Researcher: The target is a transcriptional coactivator p15 (PC4) C-terminal domain-containing protein from the DPANN group.

Target sequence: MVIFVEKEVGRIPKNENTEIVVKVDDYGGTPGVTIREFVTSDRYTGFTKQGTRITKDQWDAFKKLIEEVKFD

Starting antibody Fv, numbered sequentially along each chain: VH: QVQLQQSGPRLVRPSQTLSLTCAISGDSITTENYSWNWIRQSPSRGLEWLGYTLGPDEENNDYAVSVKSRITVNPDTSRNQFTLQLNSVTPEDTALYYCARIKFEGPAEYWGQGTLVTVSS VL: QSALTQPASVSGSPGQSITISCTGTSSDDDDFILVSWYQQHPDKAPKVLLYYVSRRPSGVSSRFSGSKSGNTASLTISGLQAEDQADYHCSSADFNGTYVFGGGTKLTVL

Predicted starting complex, target first:
Amino acid sequence: MVIFVEKEVGRIPKNENTEIVVKVDDYGGTPGVTIREFVTSDRYTGFTKQGTRITKDQWDAFKKLIEEVKFD
Amino acid sequence: QVQLQQSGPRLVRPSQTLSLTCAISGDSITTENYSWNWIRQSPSRGLEWLGYTLGPDEENNDYAVSVKSRITVNPDTSRNQFTLQLNSVTPEDTALYYCARIKFEGPAEYWGQGTLVTVSS
Amino acid sequence: QSALTQPASVSGSPGQSITISCTGTSSDDDDFILVSWYQQHPDKAPKVLLYYVSRRPSGVSSRFSGSKSGNTASLTISGLQAEDQADYHCSSADFNGTYVFGGGTKLTVL
Repeated sequence: MVIFVEKEVGRIPKNENTEIVVKVDDYGGTPGVTIREFVTSDRYTGFTKQGTRITKDQWDAFKKLIEEVKFD
Repeated sequence: QVQLQQSGPRLVRPSQTLSLTCAISGDSITTENYSWNWIRQSPSRGLEWLGYTLGPDEENNDYAVSVKSRITVNPDTSRNQFTLQLNSVTPEDTALYYCARIKFEGPAEYWGQGTLVTVSS
Repeated sequence: QSALTQPASVSGSPGQSITISCTGTSSDDDDFILVSWYQQHPDKAPKVLLYYVSRRPSGVSSRFSGSKSGNTASLTISGLQAEDQADYHCSSADFNGTYVFGGGTKLTVL
């Protein structure tokens, strides 16, 4: 796999100025999923430091943990 | 063309506050997906990232652990500039200070001209 | 003490290729993903040569190339020229926007 195109998977609203964005990207050969906040305001529009990255190698473990989440 | 112009005193006494300003031309401090950074360079430590501001929320600033207790980076949208304040300086803070625009998750594409700050009595 | 390890100096003759390495430490365990390289001539600010390991900004010569294997990134300069004599810095960023730099490598063109 030579080139992996950055692709936004989707967004979840957090509040009136902030969305949670899920995207897939490669960054020079390390494919993964980034889950990060995107803000739109008078002073800044763009991604923030609020987020994390799950690499392709970590993805199956991450999904397994998500499947175990229960809300009572 | 984006240009970053630095200003501020070049001599600061120990225990005082180092204050530098970075004025932005050819771009806006509110431009999407950029962070506004301070980086310093000394012979003993090389390049050292100090911190940034994003500006949408004061809590979205971030700082290097080595200076976190002493540093503040503030945007000023009305003047299209941002500032460094580094409190309680010692001679170890003597360095060439740069401001830089860094694309979030990307490289530092634009740098100021550098300001050599000496901390001594 | 730099978080990223680079050789202090390297040298080469005009026309040769040289490689500068940049190794993350185990304490940096972010997978060393957002890697950039900067060239710095005396009395000048650093200039980005490569980002995302191997991508060149517009205007940067194709003589500069980058690669990464595990926790080590490499900058390769082919067809070495006198003007390539400079300091070279690698950097790594986490995904929260914090940055670390290598200690720098002085390239001498003989």

Modeller: Every structure and binding outcome here comes from computation rather than experiment.

Researcher: The first round changes light-chain Ile33, which rests against target Tyr27 and Thr30, to Phe. Is that a gain, a loss or neutral for binding?

Modeller: A predicted gain, so this becomes the parent sequence, the design that later mutations build on. Phe33 keeps target Tyr27 and trades Thr30 for Arg53, while light-chain Phe95 shifts from target Tyr27 to Thr34 and Arg36. The larger ring probably suits a site between a tyrosine and an arginine, both good partners for aromatics.

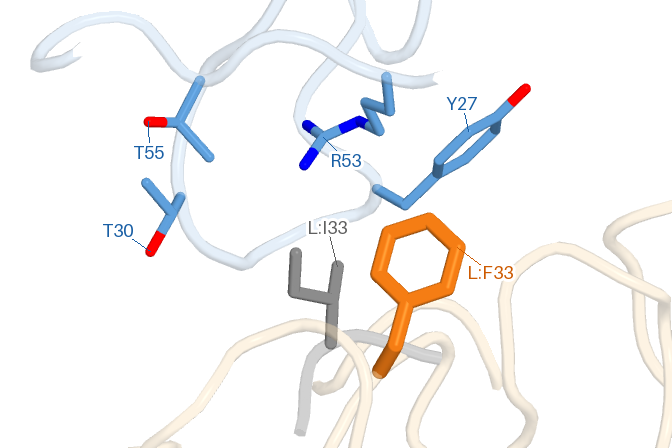
Light-chain Ile33 to Phe, with the old side chain gray, the new one orange, and target Tyr27, Thr30 and Arg53 blue. Here and below, any dashes link polar atoms that lie close in one sampled model; the discussion ignores those that don't recur across predictions.

Researcher: Heavy-chain Thr30 grazes target Arg43, and light-chain Asp29 grazes target Thr30. Does changing the first to Ile and the second to Val help or hurt?

Modeller: Neither, as modelled, and the parent sequence stays. Ile30 lies against target Arg43, while Val29 has no stable contact. Both positions seem peripheral.

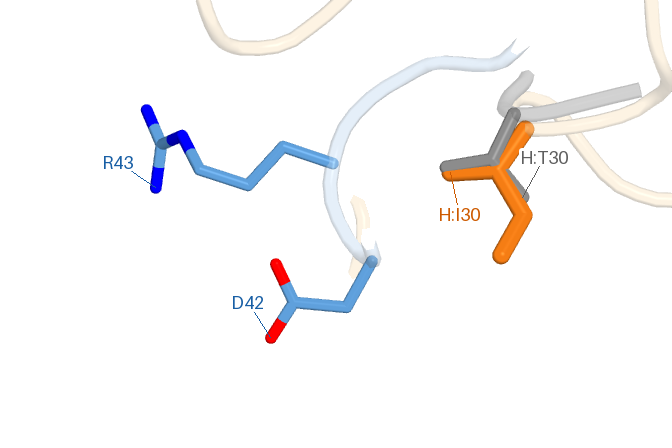
Heavy-chain Thr30 to Ile, with target Asp42 and Arg43.

Researcher: Next come heavy-chain Thr30 to Tyr and light-chain Phe95 to Thr. Phe95 sits against target Thr34, Arg36, Gly51, Thr52 and Arg53, with a backbone hydrogen bond to Arg36. Verdict?

Modeller: Detrimental in the prediction, so neither is kept. Tyr30 meets target Arg43, but Thr95 only brushes Arg36 and Arg53, and light-chain Asn96 loses target Lys49. Removing such a well-surrounded ring is the likelier cause, though the pairing leaves that unproven.

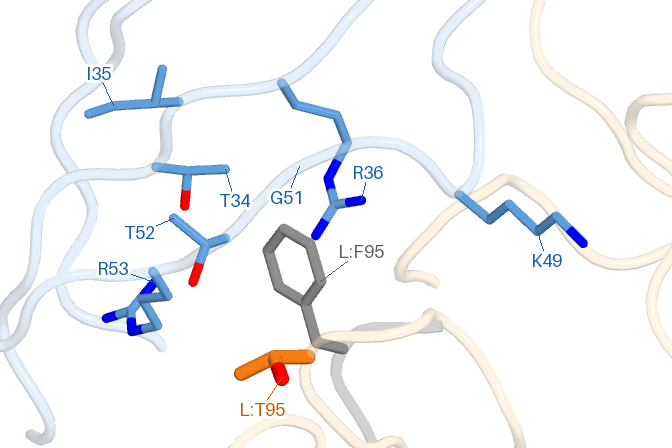
Light-chain Phe95 to Thr, with target Thr34, Arg36, Gly51, Thr52 and Arg53.

Researcher: Would light-chain Asp29 to Leu, replacing that glancing contact with target Thr30, bind better or worse than the parent sequence?

Modeller: Predicted binding is about the same, and Asp stays. Like Val, Leu finds no lasting partner, suggesting that a hydrophobic side chain has little to reach here.

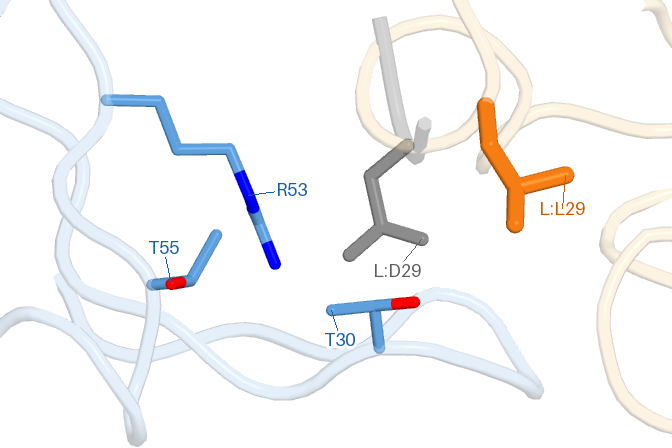
Light-chain Asp29 to Leu, with target Thr30, Arg53 and Thr55.

Researcher: Light-chain Tyr52, in CDR-L2, leans on target Tyr27. Does Tyr52 to Pro improve binding?

Modeller: No, computed binding declines, and Tyr stays. Pro still touches target Tyr27 and adds Gly28, but it probably cannot replace the broad aromatic face, and it may constrain the loop.

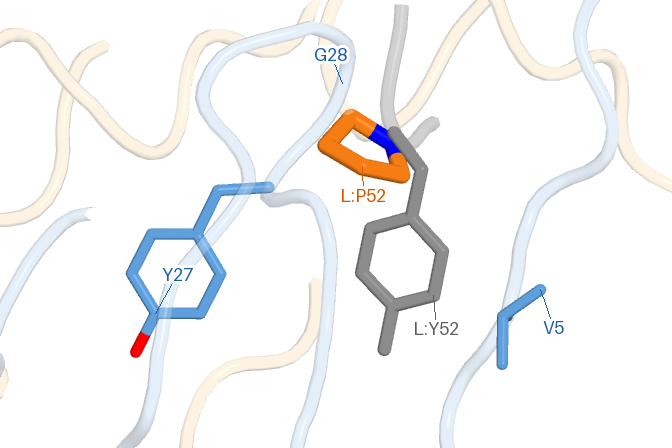
Light-chain Tyr52 to Pro, with target Val5, Tyr27 and Gly28.

Researcher: Heavy-chain Asn60, in CDR-H2, rests on target Thr48. How is binding affected by Asn60 to Asp?

Modeller: Very negatively, according to the prediction, so it is dropped. The variant has no reliable pose, leaving no contacts to explain the result. Asp is nearly the same size, so the added charge or the lost hydrogen-bond donor may be responsible.

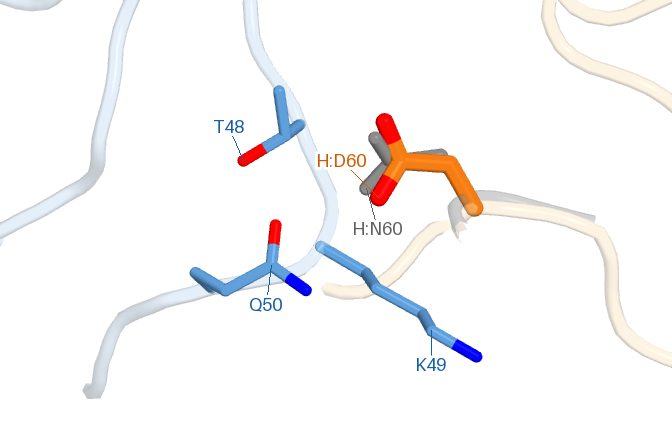
Heavy-chain Asn60 to Asp, overlaid on the earlier design's pose, with target Thr48, Lys49 and Gln50.

Researcher: Back at the ring beside target Tyr27, is light-chain Tyr52 to Met a gain, a loss or neutral?

Modeller: A predicted loss, and it is not kept. Met leaves target Tyr27 and only skims Gly28. Together with Pro, this suggests that the position benefits from an aromatic ring.

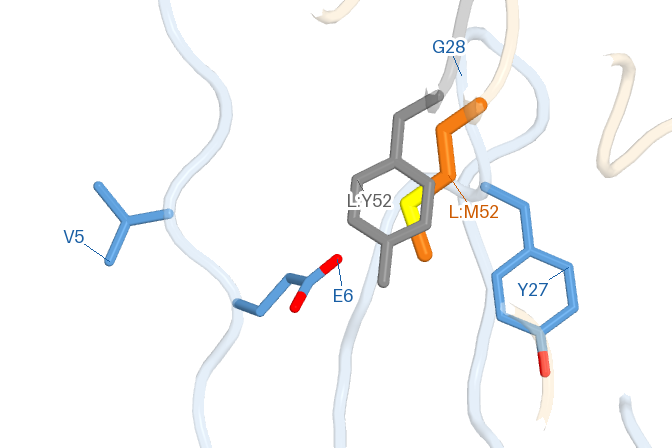
Light-chain Tyr52 to Met, with target Val5, Glu6, Tyr27 and Gly28.

Researcher: Heavy-chain Phe104, in CDR-H3, nestles against target Arg36, Phe47 and Thr48. Does Phe104 to Tyr, together with light-chain Tyr52 to Phe beside target Tyr27, help or hurt?

Modeller: It hurts predicted binding badly, and both are discarded. The complex cannot be placed with confidence. An added hydroxyl might crowd the Phe104 site, or the hydroxyl removed from Tyr52 might matter; this round cannot separate them.

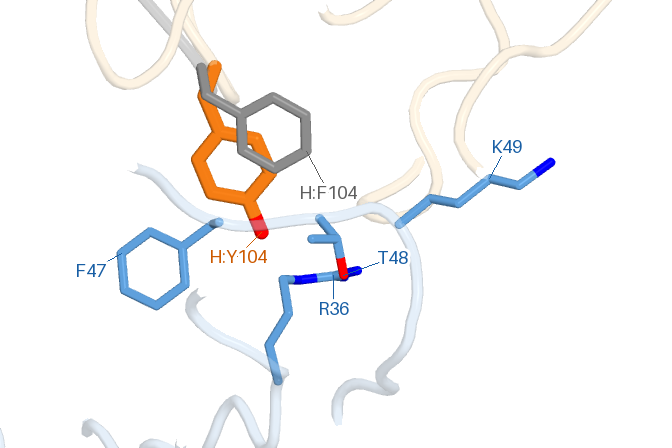
Heavy-chain Phe104 to Tyr, with target Arg36, Phe47, Thr48 and Lys49.

Researcher: Heavy-chain Pro56, in CDR-H2, contacts target Arg43. Verdict on Pro56 to Trp?

Modeller: Strongly detrimental as modelled, so the parent sequence stands. No dependable pose emerges. Trp may be too bulky here, but there are no contacts to confirm that.

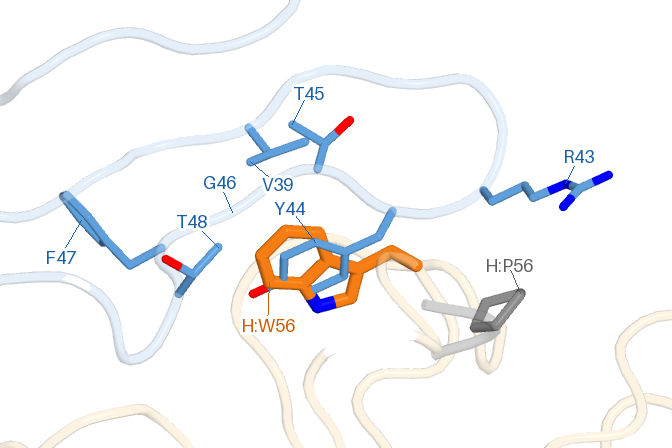
Heavy-chain Pro56 to Trp, overlaid on the earlier design's pose, with target Val39, Arg43 and Tyr44.

Researcher: Now heavy-chain Pro56 to Glu comes with heavy-chain Glu105 to Met. Glu105 forms salt bridges with target Lys23 and Arg36, and both touches and hydrogen-bonds to Tyr27. Better or worse than the parent sequence?

Modeller: Better in the prediction, and both are carried forward. Glu56 hydrogen-bonds to target Ser41, makes a backbone hydrogen bond with Arg43 and lies against Tyr44. Met105 gives up the salt bridges but rests on target Tyr27 and Arg36. Heavy-chain Glu59 also gains a backbone hydrogen bond with target Lys49. The new polar contacts and nonpolar packing may outweigh the lost charge pairs, but neither mutation can be credited alone.

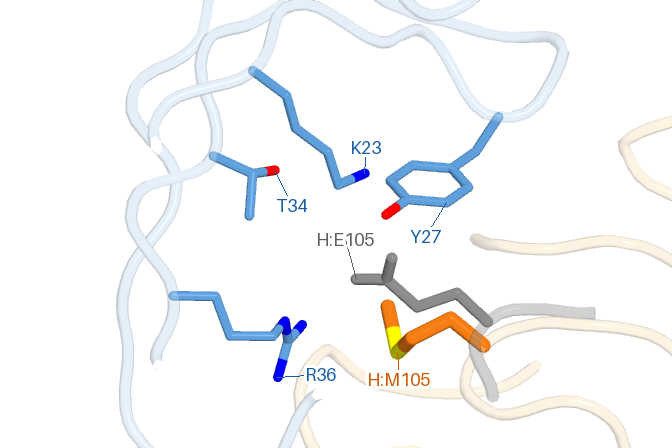
Heavy-chain Glu105 to Met, with target Lys23, Tyr27, Thr34 and Arg36.

Researcher: Light-chain Leu34, in CDR-L1, also touches target Tyr27. Does Leu34 to Ile improve binding?

Modeller: No, expected binding is on a par, so Leu stays. Ile keeps the same contact, probably because it is so similar. Light-chain Tyr52 and Arg55 pick up target Val5, while heavy-chain Asn60 loses Thr48.

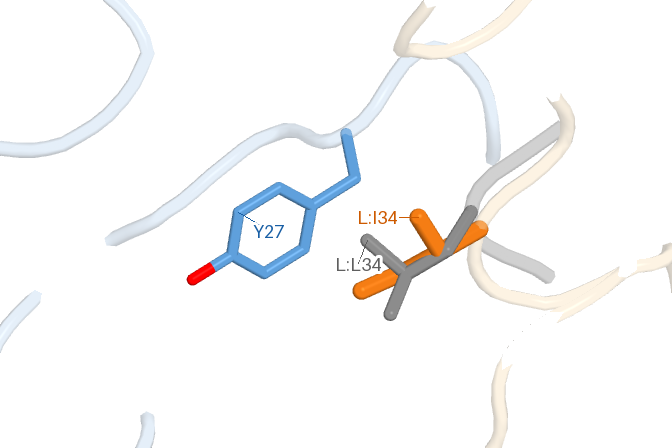
Light-chain Leu34 to Ile, with target Tyr27.

Researcher: Heavy-chain Asn33 hydrogen-bonds to the target backbone at Thr45 and Phe47 and covers Gly46. Light-chain Asn96 touches target Lys49. How is binding affected by Asn33 to Phe with Asn96 to Gln?

Modeller: Negatively, as computed, and neither is kept. Phe at heavy-chain 33 meets target Val39, Tyr44 and Thr48, but the backbone bonds disappear. Gln96 makes only faint contacts, and light-chain Phe95 loses its packing against target Thr34 and Arg36. Losing the pairing with that target strand may shift the binder, though either mutation could contribute.

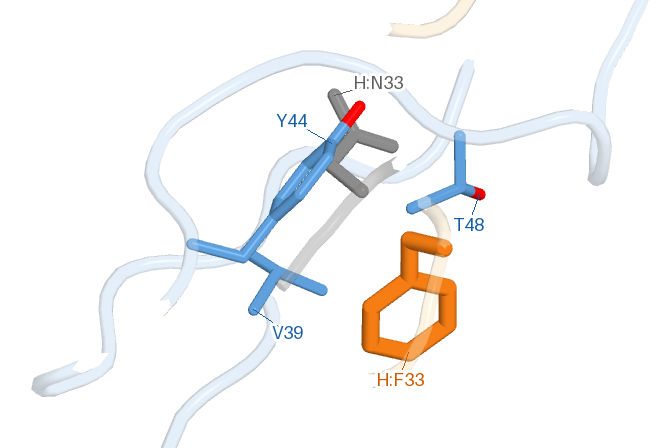
Heavy-chain Asn33 to Phe, with the old binder overlaid on the new pose, beside target Val39, Tyr44 and Thr48.

Researcher: Heavy-chain Trp36, in CDR-H1, has no consistent contact with the target. Is Trp36 to Arg a gain, a loss or neutral?

Modeller: A predicted gain, and it joins the parent sequence. The new Arg only grazes target Arg43, and light-chain Phe33 loses target Arg53, so these contacts do not explain it. An indirect effect on loop positioning is possible.

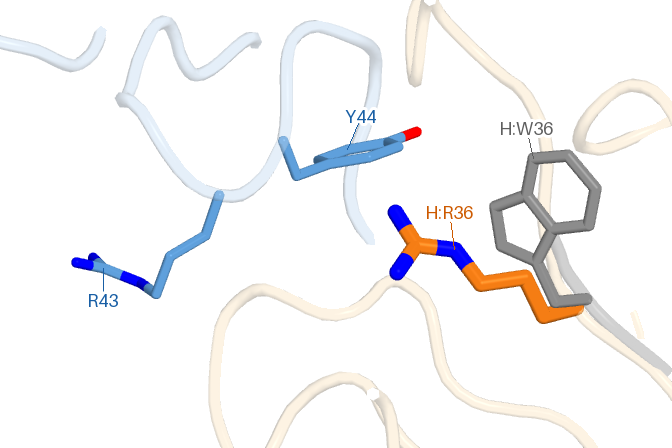
Heavy-chain Trp36 to Arg, with target Arg43 and Tyr44.

Researcher: Heavy-chain Leu54 spans target Tyr44 and Thr48. Light-chain Arg55 now forms a salt bridge with target Asp26 and a hydrogen bond to the Phe4 backbone. Does Leu54 to Val with Arg55 to Ser help or hurt?

Modeller: It hurts modelled binding, so both are dropped. Val54 reaches only target Tyr44, Ser55 holds no contact, and heavy-chain Asn60 loses its hydrogen bonds to target Lys49 and Gln50. Both replacements may be too short, but their shares are unknown.

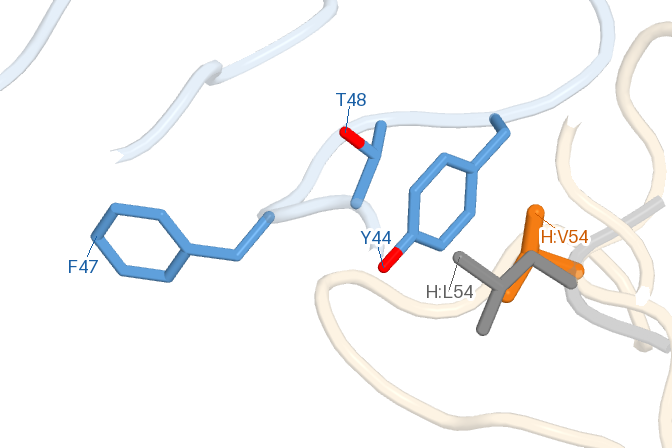
Heavy-chain Leu54 to Val, with target Tyr44, Phe47 and Thr48.

Researcher: Heavy-chain Arg36 skims target Arg43, and light-chain Tyr52 still leans on target Tyr27. Verdict on Arg36 to Ile with Tyr52 to Met?

Modeller: Detrimental in the prediction, leaving the parent sequence unchanged. Ile36 has no stable contact, while Met52 touches target Phe4 and Tyr27. Some contacts appear elsewhere, but heavy-chain Glu56 loses target Tyr44 and its backbone bond with Arg43. Met52 is unfavorable alone in an earlier round, so Ile36 is not necessarily to blame.

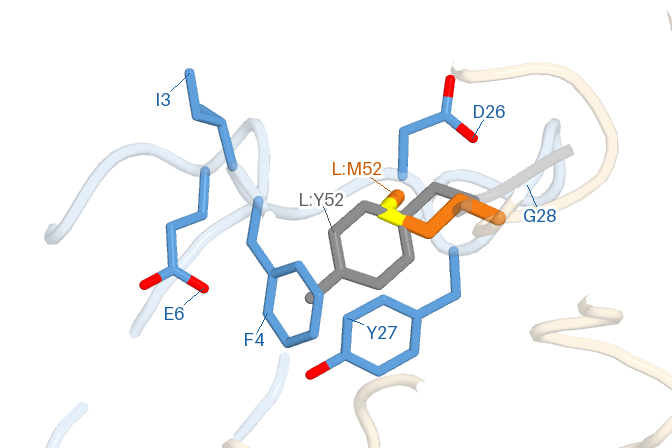
Light-chain Tyr52 to Met, with target Phe4, Asp26, Tyr27 and Gly28.

Researcher: Heavy-chain Glu56 now engages target Val39, Ser41, Tyr44 and Arg43, including a salt bridge to the last. Heavy-chain Asn60 touches target Thr48 and hydrogen-bonds to Gln50 and the Lys49 backbone. Would Glu56 to Ser with Asn60 to Trp bind better or worse?

Modeller: Worse than the parent sequence, by prediction, and neither is kept. Ser56 has just a hydrogen bond to target Arg43, and Trp60 lies against Val39 instead of its former partners. New hydrogen bonds from CDR-H1 apparently cannot offset the thinner CDR-H2 network, though the two mutations are not separated.

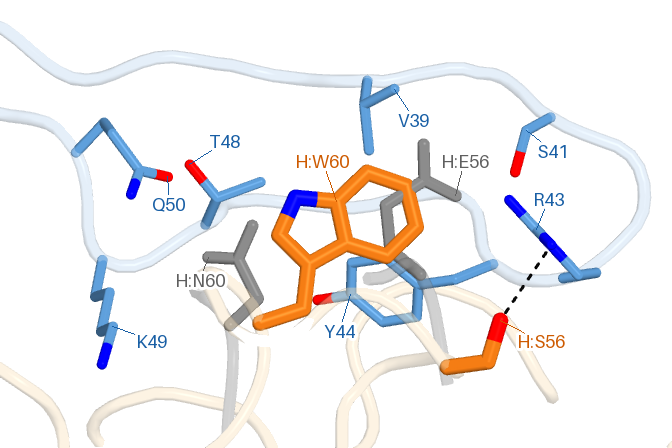
Heavy-chain Asn60 to Trp and Glu56 to Ser, with target Val39, Ser41, Arg43, Tyr44, Thr48, Lys49 and Gln50.

Researcher: Which design is best overall?

Modeller: The one carrying light-chain Ile33 to Phe and heavy-chain Trp36 to Arg, Pro56 to Glu and Glu105 to Met. It is predicted to bind far better than the start, with a confidently modelled interface.

Final sequence: VH: QVQLQQSGPRLVRPSQTLSLTCAISGDSITTENYSRNWIRQSPSRGLEWLGYTLGEDEENNDYAVSVKSRITVNPDTSRNQFTLQLNSVTPEDTALYYCARIKFMGPAEYWGQGTLVTVSS VL: QSALTQPASVSGSPGQSITISCTGTSSDDDDFFLVSWYQQHPDKAPKVLLYYVSRRPSGVSSRFSGSKSGNTASLTISGLQAEDQADYHCSSADFNGTYVFGGGTKLTVL

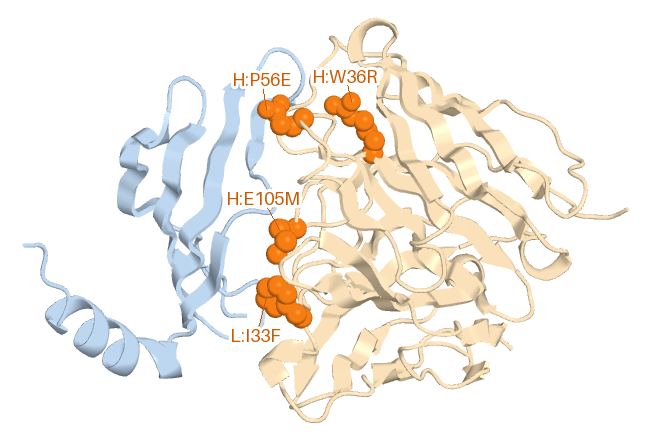
The whole final complex, with the target pale blue, the binder pale orange and side chains that differ from the start as orange spheres.

Researcher: What does this target want from a binder?

Modeller: The predictions favor aromatic and nonpolar side chains around target Tyr27: light-chain Phe33, Tyr52 and Leu or Ile at 34, joined by heavy-chain Met105. Light-chain Phe95 and heavy-chain Phe104 set rings against target Arg36, although the evidence for these two and Met105 comes from paired mutations.

Along target Val39 to Gln50, they favor well-placed polar groups: heavy-chain Asn33 bonding to the backbone, Glu56 facing Ser41 and Arg43, and a neutral Asn60, with Leu54 spanning Tyr44 and Thr48. Heavy-chain Asp62 and light-chain Arg55 supply opposite charges for target Lys49 and Asp26. Arg is preferred to Trp at heavy-chain 36, for unclear reasons.

They most strongly disfavor Asp at heavy-chain 60, Trp at heavy-chain 56, and heavy-chain Tyr104 combined with light-chain Phe52. They also argue against removing the aromatic ring at light-chain 52 or shortening well-engaged side chains, and show no benefit from hydrophobic residues at peripheral light-chain 29.